Changing a minibinder against a cupin domain protein

The target is a cupin type-2 domain-containing protein from unclassified candidate division NC10.

Target sequence: MIVHISEVEGYEAPGELTRVLRFLVDAERTNMRKLTAVMLELEPGQKTHVASHPAEEIYIILEGHPLVRVGDEERTVGPETVLAIASNEPHQISAPEDKVRCFTVASDPPLVVEARRSWKRVK

Starting binder sequence: MSISDEELDALFRKAKVIFKDYVPGLFEDFEEYFEEMPKDPETRENLRRLIEFLSKSDNLSPEEVFYAFLNFFVNAAERIAEERAR

Co-folded model of the target and the binder:
């Protein structure tokens, strides 16, 4: 499968932690079972919940200047920054300044893969 | 300051009650793993790390704290379930 990110429908999480996720690579779209790729989009002021899970993740910042927290590290970073999130390493990403777009890969399907079924779809 | 073992045990008991009340259908699928989690050294250490991470944040709402723990406990239960299936 070859796809431009703009071709992939987004899902808007409800509630206080609203944000947009684009499920670029998952078991529904491909025959891939070991990796899930998700584009995370945060408008200014938005953030993810704090997460800690066995799945390892790699994030790369494509746009914006998020405040990133991974384990004991906390930094405001820019595009082309890579995050390595080890198994059960607590983490959170927020957008205090500008719109953030973050490409993520997880070693297992994240909980949001199932949770999105009730979320509003966005272009 | 680190959380005592007694404080962790209390948190596991609170989590079980909250999970049962909030997501009862999902709780039935994971009930037995909520009995095993307090005994698993890896889960206990990871919960300490999460609590320390949360304690260093000044701007978390009650909803954010709730979802952080919900996320943690569901994922921990799934890991134990996968290990037992092997």

Every structure and binding outcome here is a computed prediction, not a measurement.

How would R49->K with F72->I alter the binder's engagement with the target? Prediction: it leaves engagement about unchanged. In binder helix 3, lysine rests against target P90 as arginine does, and position 72 in helix 4 only grazes the target with either side chain. Binder N71 loses its contacts with target A51 and S52 at no evident net cost. The starting design remains the parent sequence, the best so far and the one that receives the changes.

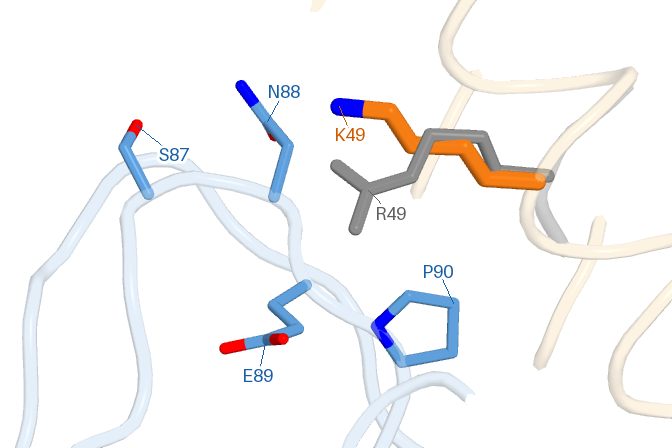
R49->K beside target N88, E89 and P90, with the old side chain gray, the new one orange and target residues blue. These views use one predicted model apiece and draw its polar contacts as dashes; the text follows the consensus of the predictions, so the two can differ.

Does E42->F with E78->V make this a weaker binder? Prediction: yes, far weaker. In the parent, binder E42 just brushes target N88, and binder E78 brushes target L111. With both glutamates made hydrophobic, the binder cannot be placed reliably on the target. Such faint contacts do not explain so large a loss.

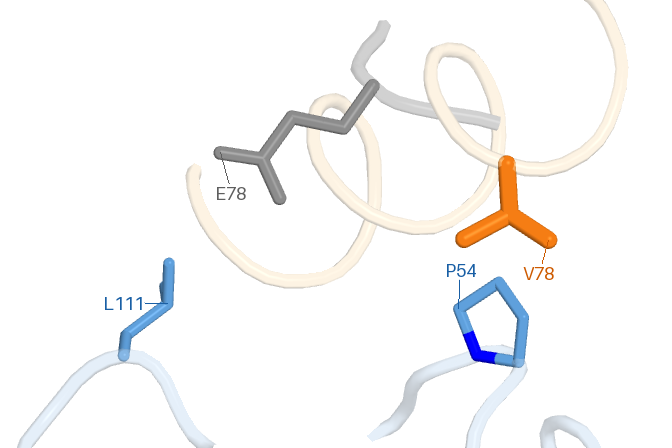
E78->V, overlaid on the parent's pose, near target P54 and L111.

What is the verdict on S61->Y with E64->R? Prediction: strongly detrimental. In the parent, binder loop residue S61 hydrogen-bonds to target E16, while E64 in helix 4 lies against target L17 and forms a salt bridge with target K47. The variant has no dependable bound model. Arginine may repel that lysine and tyrosine may crowd the loop, but their effects cannot be separated.

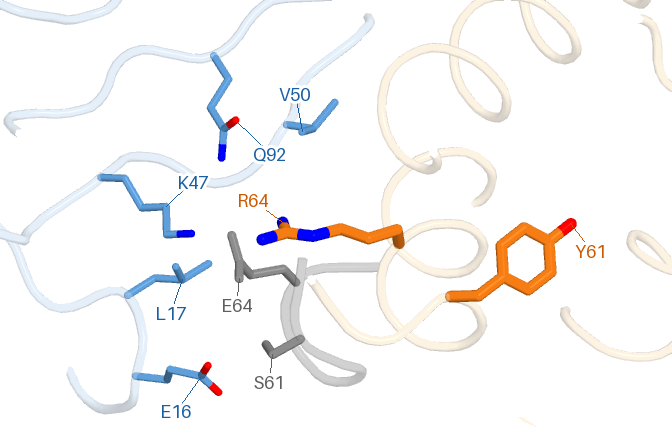
E64->R and S61->Y, overlaid on the parent's pose, near target E16, L17 and K47.

Could you judge whether E42->I with L60->Q makes a better or a worse binder? Prediction: a worse binder. Binder position 42 gives up its faint touch on target N88, while loop position 60 goes from grazing target Q92 to hydrogen-bonding with it. Binder N59 also gains a backbone hydrogen bond to target K47. These gains leave the decline unexplained, and they show that extra hydrogen bonds need not improve a design.

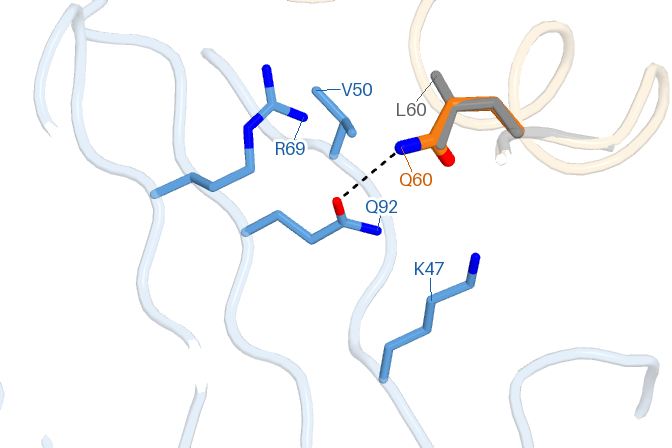
L60->Q with target K47, V50, R69 and Q92.

If a variant with S57->T and N71->D were built, would it beat the parent sequence? Prediction: most likely, yes. Binder loop residue S57 hardly reaches target R69, whereas T57 hydrogen-bonds to it. In helix 4, N71 touches target A51 and bonds to the backbone of target S52; D71 instead hydrogen-bonds to target H49 and sits against target H49 and L111. Either new bond could help offset the lost salt bridge between binder K56 and target D72. Both changes enter the parent sequence.

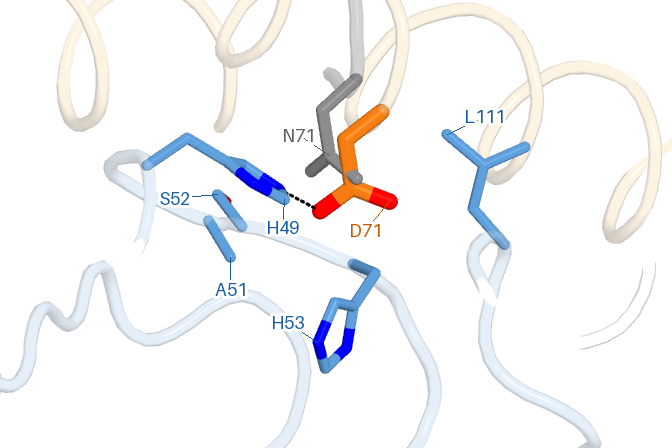
N71->D among target H49, A51, S52 and L111.

How would E63->Q, Y67->E and F72->L together affect engagement? Prediction: they weaken it. All three lie in binder helix 4. Position 63 loses its hydrogen bond to the backbone of target E16, position 67 no longer covers target L17 and H49, and position 72 lets go of target S52. Removing two aromatic rings plausibly costs more than is gained by ending the like-charge pairing of binder E63 with target E16.

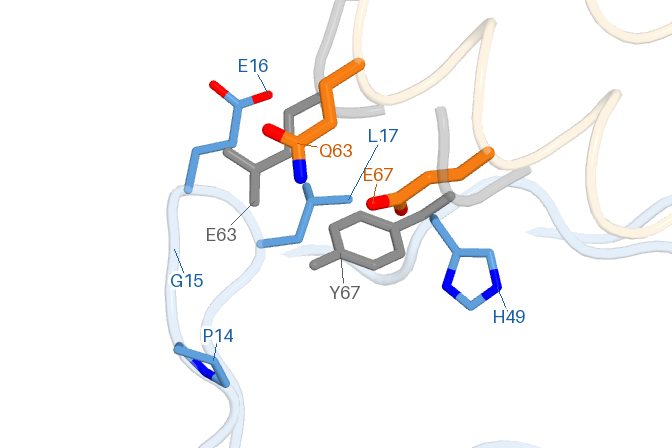
E63->Q and Y67->E near target E16, L17 and H49.

Does T57->I with A81->R weaken the binder? Prediction: no, binding is about the same. Binder I57 leans on target R69 where threonine hydrogen-bonds to it, and position 81 in helix 4 has no lasting contact either way. Binder K56 regains its salt bridge with target D72, but binder F53 loses its backbone hydrogen bond to target R69. The trades may cancel, and the parent sequence stays.

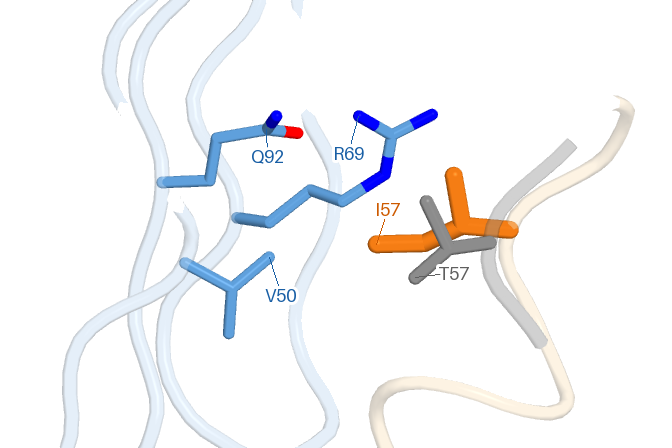
T57->I with target V50, R69 and Q92.

Your verdict on K56->E, Y67->D and A68->L? Prediction: highly detrimental. In the parent, K56 in binder helix 3 skims target R69, binder Y67 covers target L17 and H49, and binder A68 fits against target V50. No trustworthy pose emerges for the variant. Losing the ring, adding negative charge and forcing leucine into an alanine's space are all possible causes.

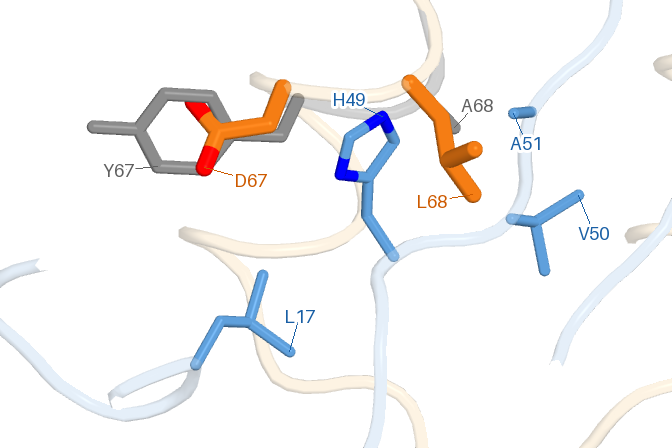
Y67->D and A68->L, overlaid on the parent's pose, near target L17, H49 and V50.

Would you expect a better or a worse binder from N46->K, L50->D and V74->W? Prediction: a much worse one. In the parent's helix 3, N46 rests on target N88, and L50 lightly touches target V50, S52 and P90. V74 in helix 4 grazes target L111. The variant's placement is uncertain. A charge in the largely nonpolar setting of binder position 50 may be costly, though either companion change could contribute.

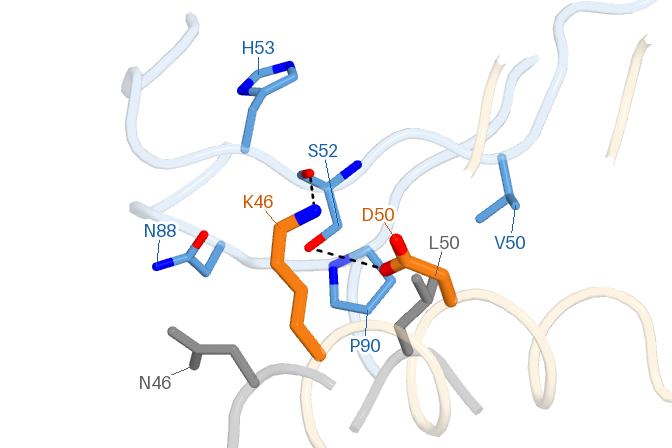
N46->K and L50->D with target V50, S52, N88 and P90.

Supposing F53->Y and E63->V were made, would the variant outdo its parent? Prediction: probably not; it would fall far short. F53 in binder helix 3 nestles among target V50, R69, P90, H91 and Q92. Tyrosine keeps most of that packing and hydrogen-bonds to the target backbone at R69 and Q92. Binder V63 touches target E16 and L17 but lacks glutamate's bond to the E16 backbone, and binder D71 loses its bond to target H49 and its contact with target L111. A loosened helix 4 may explain the drop, with neither change singled out.

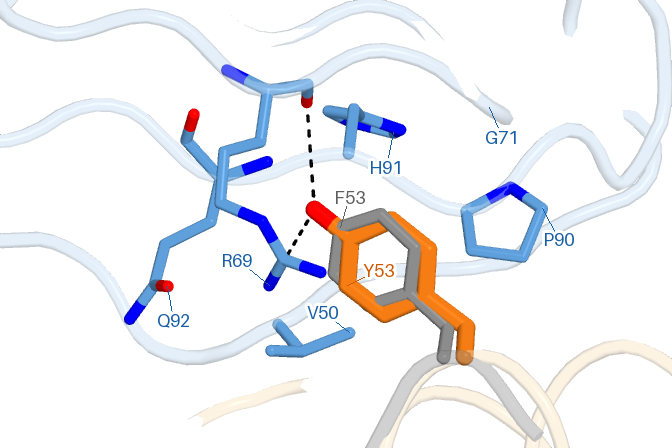
F53->Y among target V50, R69, P90, H91 and Q92.

What would N46->Q with R79->Y do to engagement? Prediction: it weakens engagement. Binder position 46 in helix 3 still meets target N88, and position 79 in helix 4 still meets target P54. One amide grows longer and a positive charge disappears, but the contacts offer no explanation for the loss.

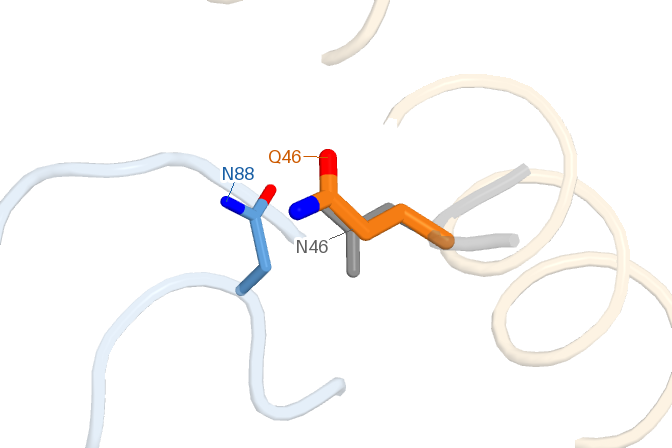
N46->Q beside target N88.

Do L54->I, A68->V and E82->L make a weaker binder? Prediction: yes, much weaker. Binder L54 in helix 3 and A68 in helix 4 both press on target V50. V68 keeps that contact, while I54 nearly loses it. Binder L82 removes a like charge near target D108, but binder R49 loses a salt bridge to target E89, and binder E63 its bond to the backbone of target E16. Side chains that branch close to the backbone may fit poorly around target V50.

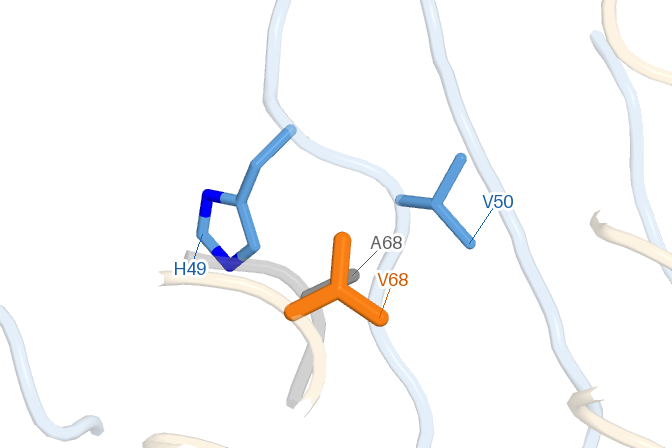
A68->V beside target H49 and V50.

And the verdict on E64->L with Y67->S? Prediction: neutral. Binder position 64 gives up its salt bridge with target K47 and extends its packing from target L17 to H49 and V50. Binder S67 only skims the surface that tyrosine covers, and binder D71 moves its hydrogen bond from target H49 to the backbone of target S52. Leucine may compensate for the missing ring. The parent sequence is kept.

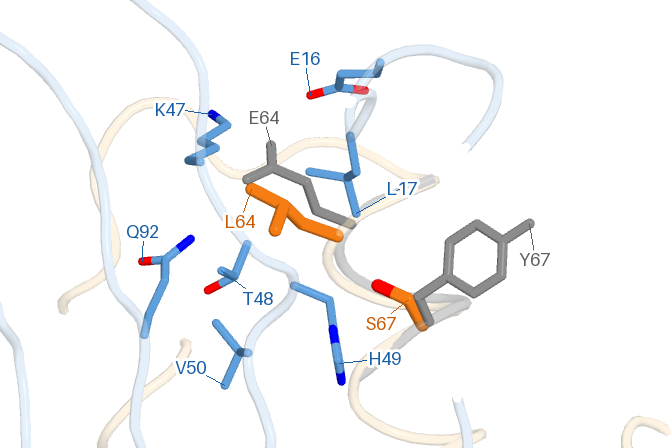
E64->L and Y67->S with target L17, K47, H49 and V50.

Can you assess whether F53->R, N59->L and E82->G give a better or a worse binder? Prediction: a far worse binder. In the parent, binder N59 only brushes target K47 and binder E82 lies near target D108, whereas F53 fills the site around target V50 and P90. The variant finds no convincing pose. Replacing that ring with a flexible, charged side chain is the likeliest cause, although glycine could also destabilize helix 4.

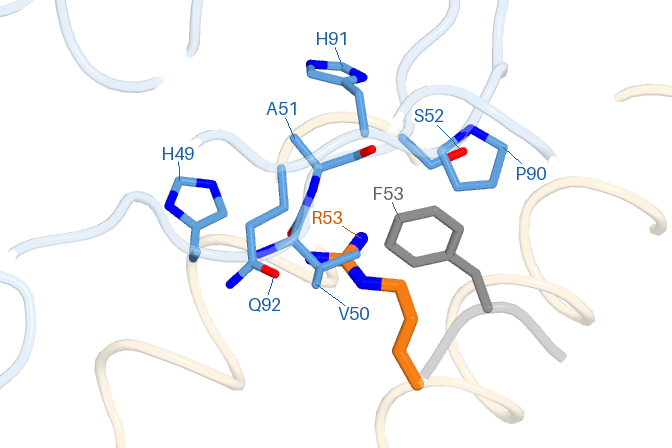
F53->R, overlaid on the parent's pose, near target V50, P90, H91 and Q92.

If L11->V, E64->H and A68->S were built in, would the variant beat the parent sequence? Prediction: most likely, yes. Binder H64 gives up the salt bridge with target K47 but ends the like-charge pairing with target E16. It hydrogen-bonds to the backbones of both and lies against them and target L17 and H49. Binder S68 keeps alanine's contact with target V50 and adds a bond to its backbone. Position 11 in binder helix 1 has no lasting target contact, so the two helix 4 changes seem the likelier contributors. All three enter the parent sequence.

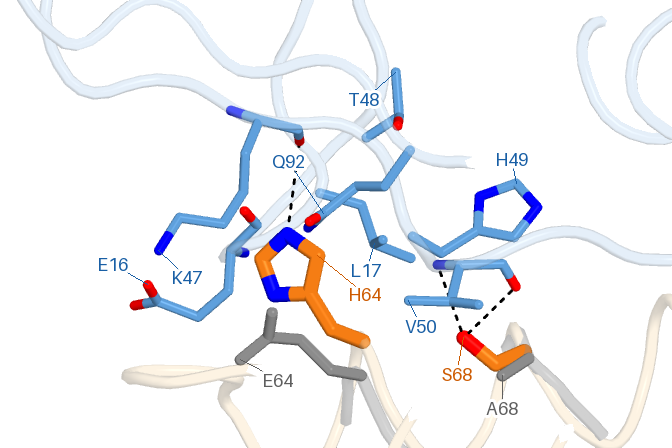
E64->H and A68->S among target E16, L17, K47, H49 and V50.

How would E42->F, K56->R and T57->D alter engagement? Prediction: they weaken it greatly. In the parent, binder E42 and K56 only graze target N88 and R69 respectively, while binder T57 both touches and hydrogen-bonds to that arginine. The variant cannot be positioned with confidence. E42->F has now appeared in two large losses, which casts suspicion on it, but it is not tested alone and the contacts do not settle the cause.

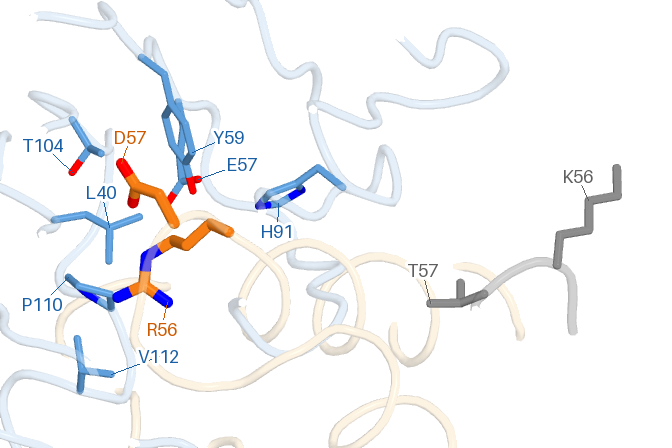
T57->D and K56->R, overlaid on the parent's pose, with target residues including E57, Y59 and H91.

Is the binder weaker with F53->K and Y67->F? Prediction: yes, far weaker. Binder K53 holds none of phenylalanine's contacts and the pose shifts, taking binder R49 off target P90 and breaking the bond from binder T57 to target R69. Binder F67 still meets target H49 and L111, exchanging target L17 for V112. The lost ring at position 53 seems the main problem, consistent with the arginine variant.

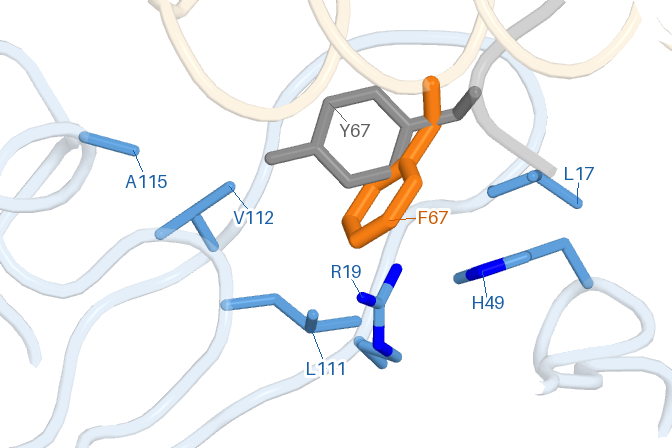
Y67->F near target L17, H49, L111 and V112.

The best design overall carries L11->V, S57->T, E64->H, A68->S and N71->D. It is predicted to bind far better than the starting design, with a confidently modelled interface.

Final binder sequence: MSISDEELDAVFRKAKVIFKDYVPGLFEDFEEYFEEMPKDPETRENLRRLIEFLSKTDNLSPEHVFYSFLDFFVNAAERIAEERAR

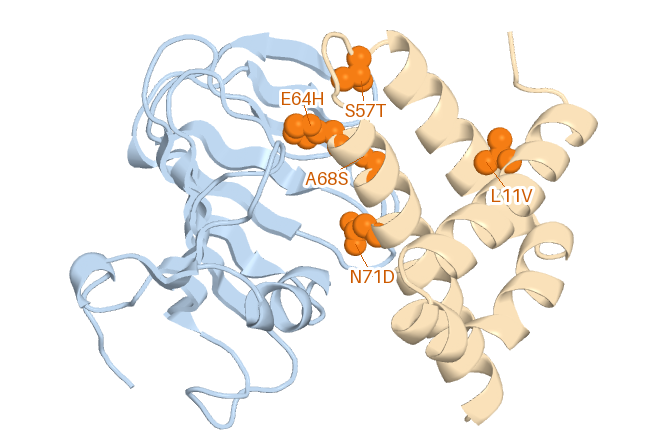
The final complex, with the target pale blue, the binder pale orange and side chains that differ from the start as orange spheres.

The predictions favor a binder whose helices 3 and 4 close around target V50. On helix 3, that means phenylalanine at 53, reaching target V50, R69, P90, H91 and Q92, with leucines at 50 and 54 alongside. In the following loop, threonine at 57 engages target R69, and isoleucine there appears tolerated.

On helix 4, they favor side chains that combine close packing with hydrogen bonds: glutamate at 63 and histidine at 64 for the target backbone at E16 and, for histidine, K47; a small serine at 68 for the backbone of target V50; and aspartate at 71 for target H49. Binder Y67 covers target L17, H49 and L111, although serine there holds even when paired with leucine at 64. Binder N46, R49, F72, N75 and R79 complete the edge along target N88, P90, S52, H53 and P54.

The predictions disfavor variants that replace binder F53 or E63, put a charge at 50 or 67, place valine or leucine at 68, or make 42 hydrophobic. Because every variant combines changes, these preferences are inferences about individual positions, best supported where several variants agree.